Q: The target is a secreted protein from Streptomyces: MKIRRTLTAAVMLGASAVVPTAGAAVAASAPASAARIAAVDCDWDIEGREGIRHMHYKAGATFRGGPYSECDGYKQPNQGWAHATCYYYNPARGTKWFWSPDWTSWVYSGNVTFPYGDEPTRRC

The starting nanobody, numbered sequentially along its chain, is: QVQLQESGGGLVQAGGSLRVSCAASGRKKRIFAMAWFRQAPGKEREFLAAMIANIIAKYGDSVRGRFTISRDYAKNSVDLQLDGLRPEDTAVYYCAAKSKVTLDVGESDFDYWGQGTQVTVSS

The predicted pose of the binder on its target:
Amino acid sequence: MKIRRTLTAAVMLGASAVVPTAGAAVAASAPASAARIAAVDCDWDIEGREGIRHMHYKAGATFRGGPYSECDGYKQPNQGWAHATCYYYNPARGTKWFWSPDWTSWVYSGNVTFPYGDEPTRRC
Amino acid sequence: QVQLQESGGGLVQAGGSLRVSCAASGRKKRIFAMAWFRQAPGKEREFLAAMIANIIAKYGDSVRGRFTISRDYAKNSVDLQLDGLRPEDTAVYYCAAKSKVTLDVGESDFDYWGQGTQVTVSS
């Protein structure tokens, strides 16, 4: 007897979709700083989680203790996602940085994108 | 300065469980990672577990599968669940924290230390 039960494999057509493909490139470093000036704050914490945006970071993006290229940090081995809440703009160096509460750390704007919306508009 | 306070230690029978907690307080710097260590009499301090960047849990080999680290976001604290306790787990359990943005979890990588809480496991 019979019943042939058939399962057609549901082909997962992963419509791509999702992620803009611009810039699967190697992460960029922050612009070289000529600062031999006063020590920068590499231990800068931002309270609050208002204004969360979904941030995609490149492989090689470094998450640092402060929004300055002088600060040590963790270089991400893989691309990934994190939350970002606010930005810091350094007019002397022309650099913009985002605070990530997930990593309690800062990342240079050249190493991240916001494919699903706007980047953070609140100044830290 | 970050101040760390442990709680939850005590006496328990072998095979039993305890939960130790660590709360960070005071005027604090940015905390990147919090960890648990222990020290038994006559032994060096031993790494148990760490919560890094609020998202990565690491475990020492001697406690893998028996201890679980977790973060309590509401209390700004980190807890260690101690299951399957044995007499050789008897030690002072220390909470530690660091601000440096690295994944290293050696004893010398942590700048702030609690006073410790005693865990005693009876036969």

A: Nothing here has been measured, so all structures and effects on binding are a model's predictions.

Q: What happens with the binder edits Lys29Ala in CDR1, Ala53Ile in CDR2 and Leu103Asp in CDR3?

A: The modelled interaction gets much weaker, and the starting design remains the reference, the best design so far. There, Lys29 forms a salt bridge with target Asp43, Ala53 rests against target Trp103, and Leu103 against target Tyr74. The variant has no reliable placement. Lost charge pairing, crowding or lost hydrophobic contact could each contribute.

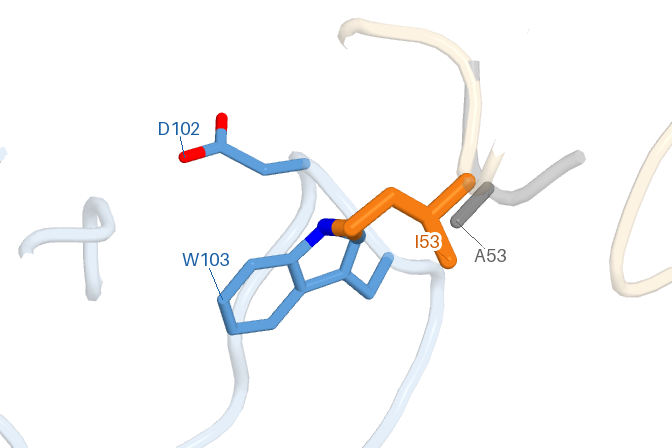
Ala53Ile near target Asp102 and Trp103, with the old side chain gray, the new one orange and target residues blue. Throughout, dashed lines are the polar contacts of just the one model drawn; a bond that most other predictions lack is treated as absent in the text.

Q: What about Ala53Glu with the CDR3 edits Lys100Arg and Val101Pro?

A: The predicted effect is strongly negative. In the reference, Lys100 grazes target Asp72, and Val101 lies against target Gly73 and Tyr74. The new pose is uncertain, but a charge beside target Trp103 or a proline constraining CDR3 might spoil the fit.

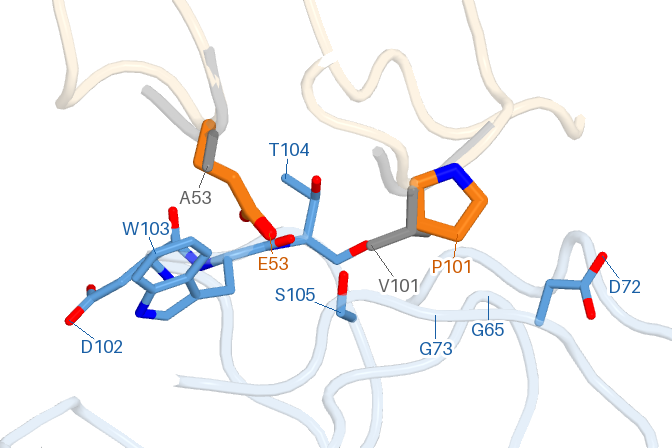
Val101Pro and Ala53Glu, laid onto the reference pose, near target Gly73 and Trp103.

Q: And Ala53Leu with Leu103Met?

A: This pair is computed to be highly unfavorable. Both positions face target aromatic rings in the reference, and both stay hydrophobic, yet no dependable pose emerges. Leucine may be too large for the space beside target Trp103, though methionine could share the blame.

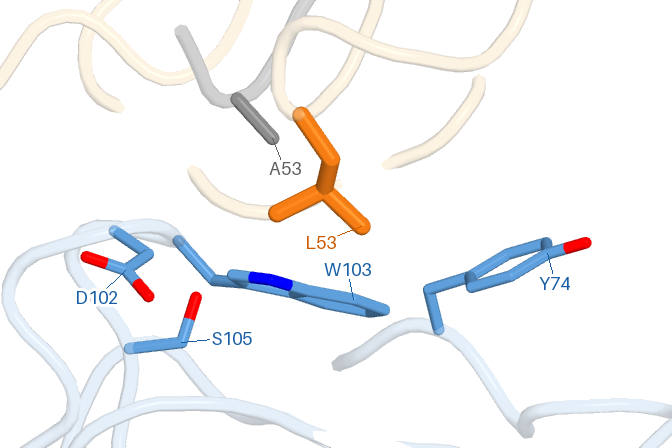
Ala53Leu with target Tyr74, Asp102 and Trp103.

Q: What does Arg30Tyr in CDR1 do alone?

A: It makes the modelled interaction far weaker. Arg30 lies against target Asp43 and Gly65 and hydrogen-bonds to the backbone of target Thr104. With tyrosine, the binder cannot be placed confidently. A rigid, neutral ring probably cannot replace a flexible, positive side chain beside this acidic loop.

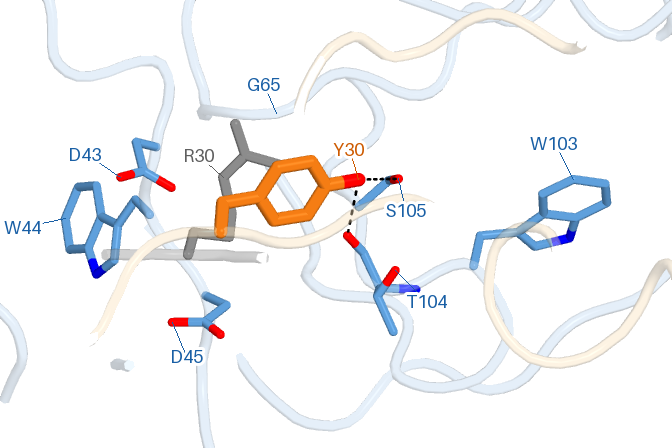
Arg30Tyr among target Asp43, Asp45, Gly65 and Thr104.

Q: How do Arg30Pro, Ala53Ser and Val101Ser fare together?

A: Their predicted effect is very negative, and the pose is unresolved. Proline cannot supply arginine's hydrogen bond to target Thr104, while the serines put polar groups where nonpolar ones meet target Trp103 and Tyr74. The trial does not separate these possible costs.

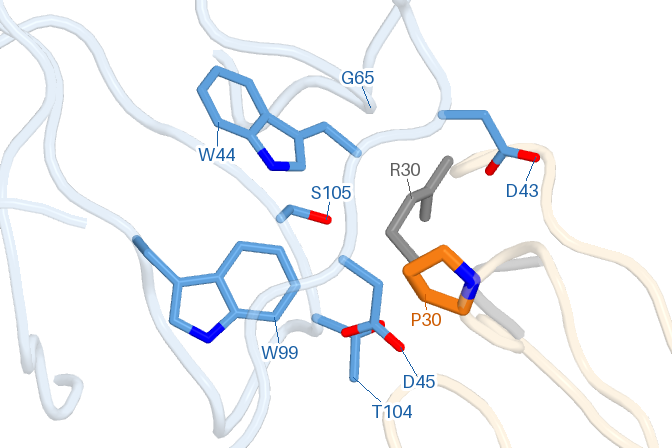
Arg30Pro, laid onto the reference pose, near target Asp43, Gly65 and Thr104.

Q: What comes of Phe32Val in CDR1 plus Leu103Ser?

A: The modelled interaction is about as strong as before, so the reference stays. Phe32's contact with target Trp103 gives way to a valine that only brushes target Tyr74 and Thr104. Ser103 trades leucine's packing for a backbone hydrogen bond to target Asp72. The pose shifts, bringing binder Ile52 against target Tyr74 and binder Val101 against target Gly65, which may offset the losses.

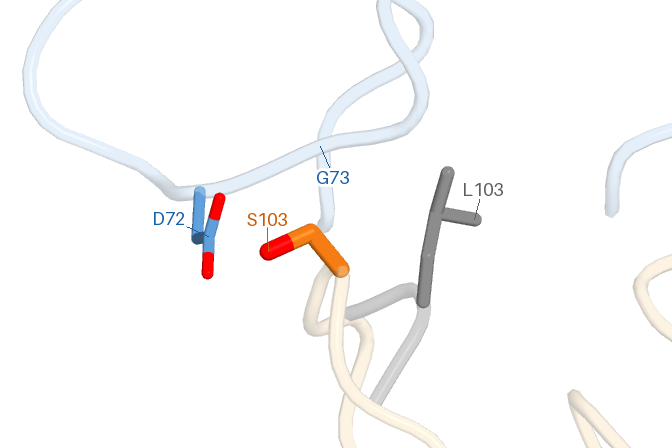
Leu103Ser near target Asp72 and Gly73, with the old binder laid onto the new pose.

Q: And Ile31Val, also in CDR1?

A: It is computed to be roughly neutral and is not kept. Either side chain only skims target Thr104, so the missing methyl group probably has little to do at the interface.

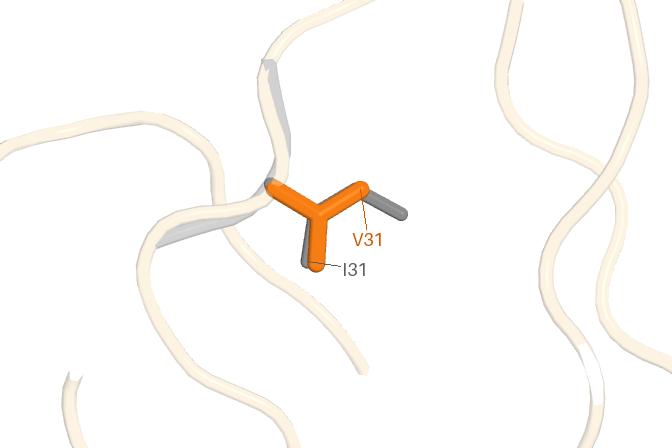
Ile31Val, with no target residue close enough to be drawn.

Q: What about Arg30Asp with the CDR2 edit Asn54Met?

A: The modelled interaction weakens sharply, leaving no trustworthy pose. In the reference, Asn54 has only glancing contact with target Pro101, Asp102 and Thor104. Aspartate at binder position 30 would lose arginine's reach and might repel target Asp43, although methionine's share is unknown.

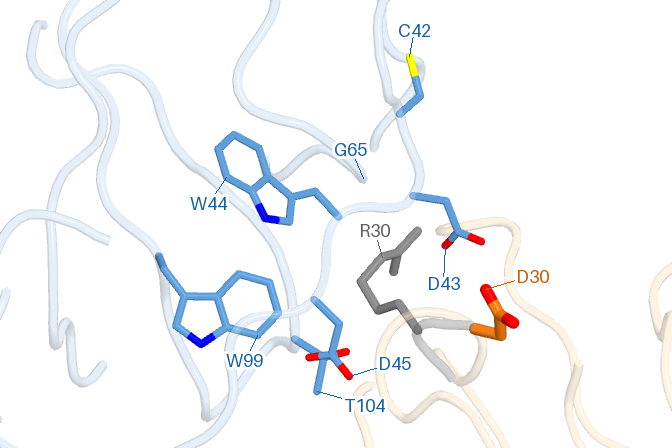
Arg30Asp, laid onto the reference pose, near target Asp43, Asp45 and Thr104.

Q: How does Asn54His do?

A: Its predicted effect is positive, and this variant becomes the reference. Where asparagine hardly engages, histidine rests against target Asp102, and their backbones form a hydrogen bond. The ring may help seat CDR2 on this target loop. Elsewhere, binder Lys28 gains a salt bridge with target Glu47, and binder Arg30 meets target Trp44.

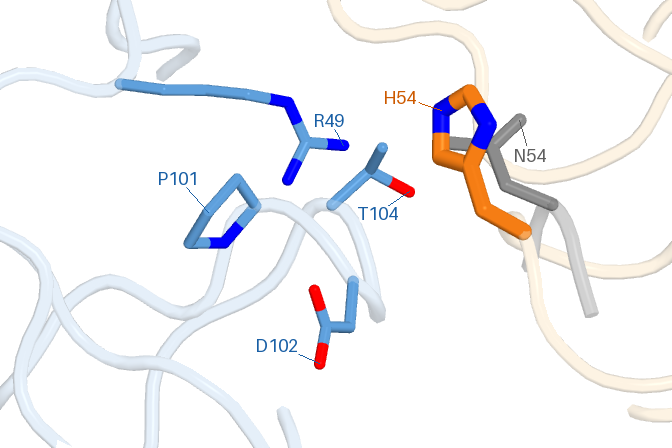
Asn54His beside target Arg49, Pro101, Asp102 and Thor104.

Q: On that reference, what do Ala53Leu and Val101Ile give?

A: A much weaker modelled interaction, with no reliable placement. In the reference, Ala53 meets target Trp103, and Val101 fits against target Arg64, Gly73 and Tyr74. Both edits add bulk, so crowding at either site is plausible.

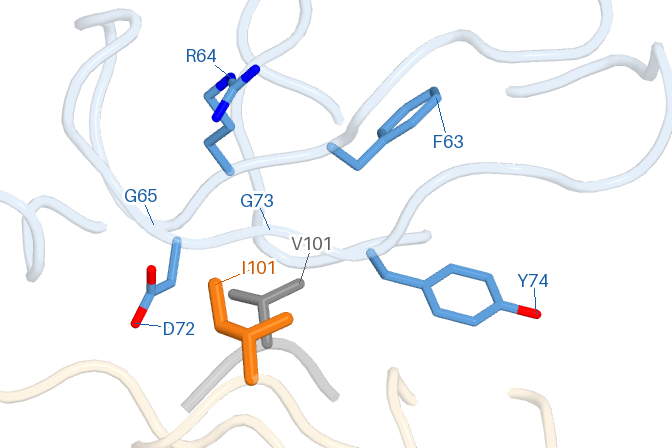
Val101Ile among target Arg64, Gly73 and Tyr74.

Q: And Ala53Arg by itself?

A: The edit is computed to be strongly unfavorable. Arginine keeps the contact with target Trp103, reaches target Thr104 and hydrogen-bonds to the backbone of target Pro101 and Asp102. However, binder His54 loses its backbone bond to Asp102, and binder Arg30 leaves target Trp44 and Trp99. The long side chain seems to make its contacts at the expense of more useful ones.

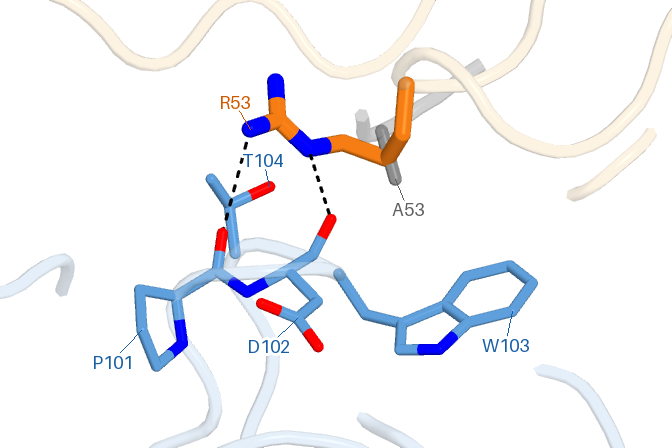
Ala53Arg beside target Pro101, Asp102, Trp103 and Thr104.

Q: What happens with Ile56Lys in CDR2 and Ser99Thr in CDR3?

A: The modelled interaction gets much stronger, and both edits enter the reference. Lysine lies against target Trp103 as isoleucine does, and a positive charge can suit an aromatic ring. Ser99 grazes target Asp43, whereas threonine has no steady target contact.

Binder Arg30 gains a hydrogen bond to the backbone of target Cys42, while binder Phe32 and Val101 settle against target Tyr74 and Gly65, respectively. Binder Lys28 and Lys29 lose their salt bridges. The loops may be better seated overall, but neither edit can be credited alone.

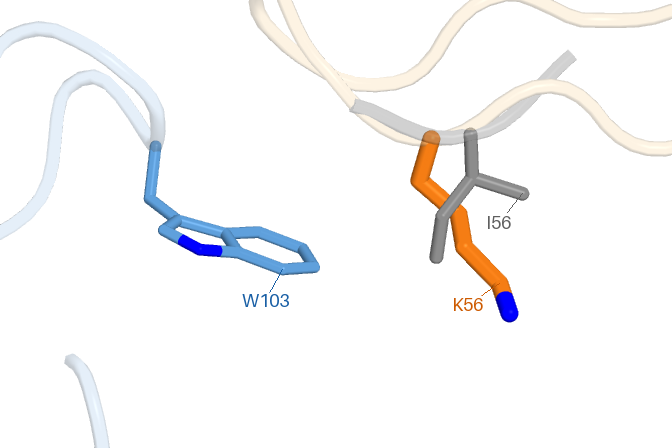
Ile56Lys beside target Trp103.

Q: What about His54Gln and Lys58Glu in CDR2, with Asp109Glu in CDR3?

A: The combination is computed to be favorable and becomes the reference. Gln54 keeps histidine's backbone bond with target Asp102, packs against that residue and adds a hydrogen bond to the backbone of target Pro101. Its flexible amide may suit this stretch of backbone. Binder positions 58 and 109 have no steady target contact before or after, though they could contribute indirectly.

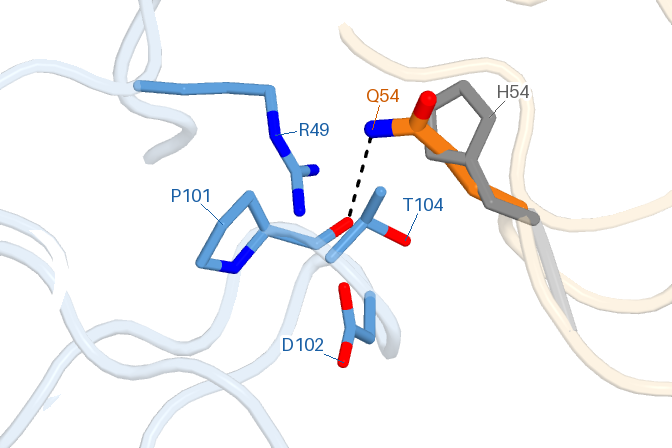
His54Gln near target Arg49, Pro101 and Asp102.

Q: How does Phe32Thr turn out?

A: The predicted effect is strongly negative. Phenylalanine's packing against target Tyr74 is replaced by a backbone hydrogen bond to it. Binder Ile52 and Ala53 now contact that ring, but CDR1 loses bonds to target Cys42 and Asp43, even as binder Arg30 gains a salt bridge with target Asp45. In this reference, the phenyl ring may help position CDR1.

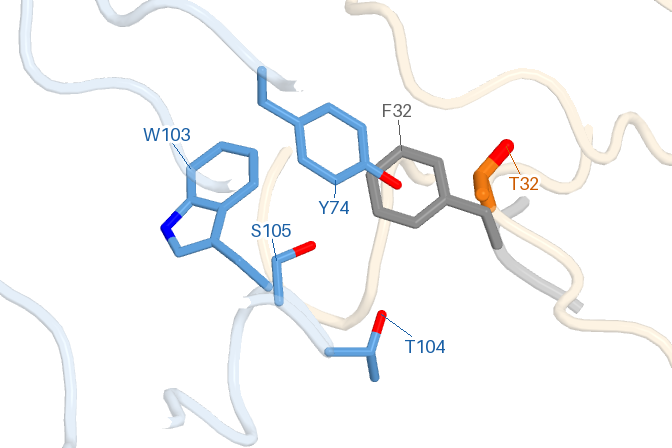
Phe32Thr with target Tyr74, Trp103 and Thr104.

Q: And Phe32Val together with Gln54Tyr?

A: The modelled interaction becomes far weaker, and the pose is uncertain. The edits remove the ring that meets target Tyr74 and the amide that bonds to target Pro101. Valine is tolerated alongside Leu103Ser in the starting design, so the cost may come from tyrosine, the changed context or both.

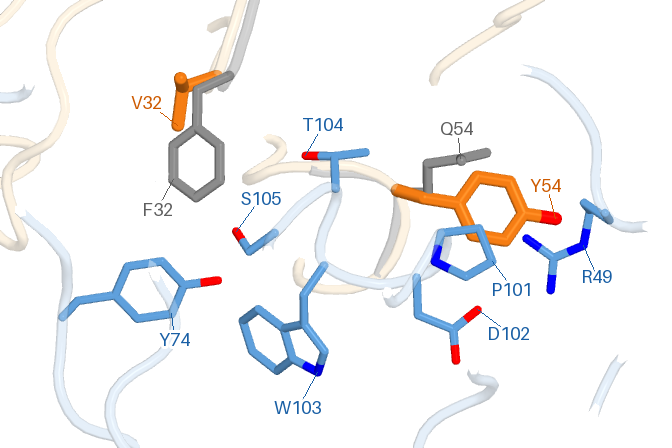
Gln54Tyr and Phe32Val, laid onto the reference pose, near target Tyr74, Pro101 and Asp102.

Q: What do Arg27Val in CDR1 and Asp104Glu in CDR3 do?

A: Their predicted effect is about neutral, and neither is kept. Valine gives up Arg27's salt bridge with target Asp43, while binder position 104 has no lasting target contact either way. Binder Lys29 and Arg30 lose some contacts, but Arg30 finds new hydrogen bonds with target Asp43 and Trp44, which may compensate.

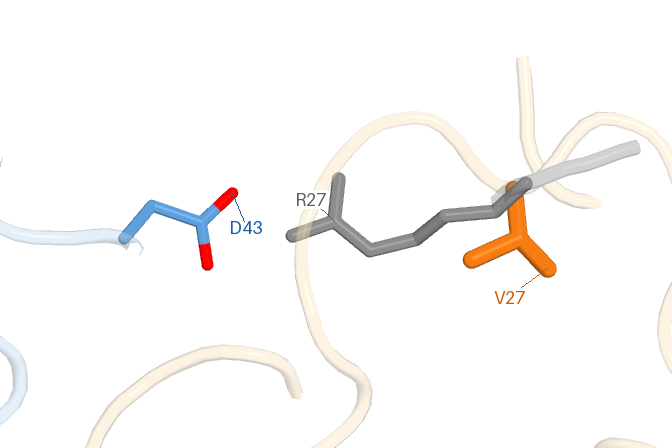
Arg27Val beside target Asp43.

Q: And Asp104Glu alone?

A: The modelled interaction is essentially unchanged in strength, so the reference stands. Neither acidic side chain holds on to the target. The pose shifts, for reasons the contacts do not explain.

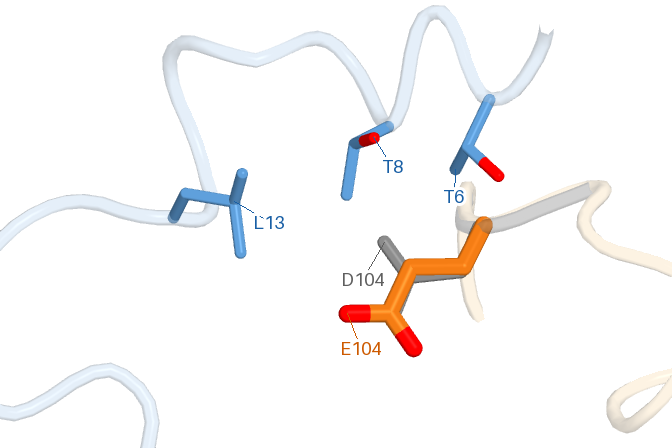
Asp104Glu with target Thr6, Thr8 and Leu13, the old binder laid onto the new pose.

Q: What about Ala53Gly with Gln54Asn?

A: The pair is computed to be very unfavorable. Alanine sits against target Trp103 and Thr104, which glycine merely brushes. Asparagine keeps the backbone bond with target Asp102 but loses glutamine's packing there and its bond to target Pro101. CDR1 contacts also rearrange. Both replacements may be too short, though their effects are not separated.

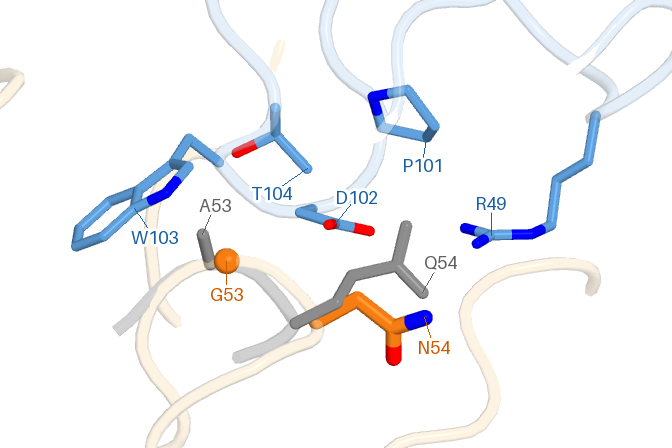
Gln54Asn and Ala53Gly near target Pro101, Asp102, Trp103 and Thr104.

Q: Which design is best overall?

A: It is the reference carrying Asn54Gln, Ile56Lys, Lys58Glu, Ser99Thr and Asp109Glu relative to the start. Its modelled interaction is far stronger than the starting design's, and its interface is predicted with confidence.

Its sequence is: QVQLQESGGGLVQAGGSLRVSCAASGRKKRIFAMAWFRQAPGKEREFLAAMIAQIKAEYGDSVRGRFTISRDYAKNSVDLQLDGLRPEDTAVYYCAAKTKVTLDVGESEFDYWGQGTQVTVSS

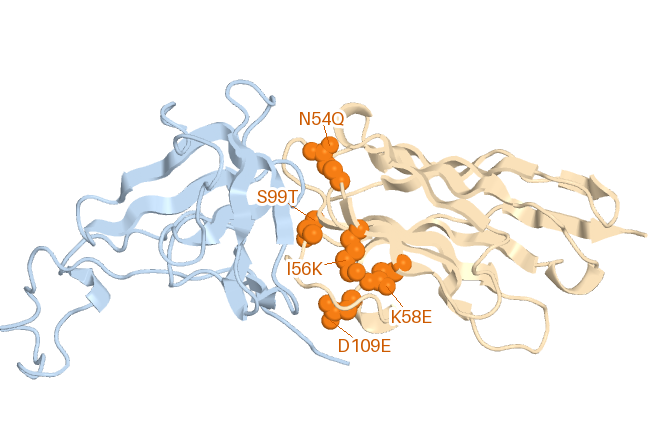
The whole final complex, with the target pale blue, the binder pale orange and side chains that differ from the start as orange spheres.

Q: What does this target want from a binder?

A: The predictions favor arginine at binder position 30, pairing with target Asp43 and bonding to the backbone of target Cys42, Gly65 and Thr104. The salt bridges from binder positions 27 to 29 appear more dispensable.

In CDR2, they favor alanine at 53 against target Trp103 and Thr104, and glutamine at 54 reaching the backbone of target Pro101. Binder Ile55 and Lys56 also cover Trp103, with lysine supported only in combination with Thr99. Target Tyr74 is met by the binder's hydrophobic Phe32, Val101 and Leu103.

They argue against replacing Arg30, putting threonine at 32, or changing Ala53, especially to something bulky. Every variant altering Val101 also fares poorly, but each alters Ala53 too, so that warning is less certain.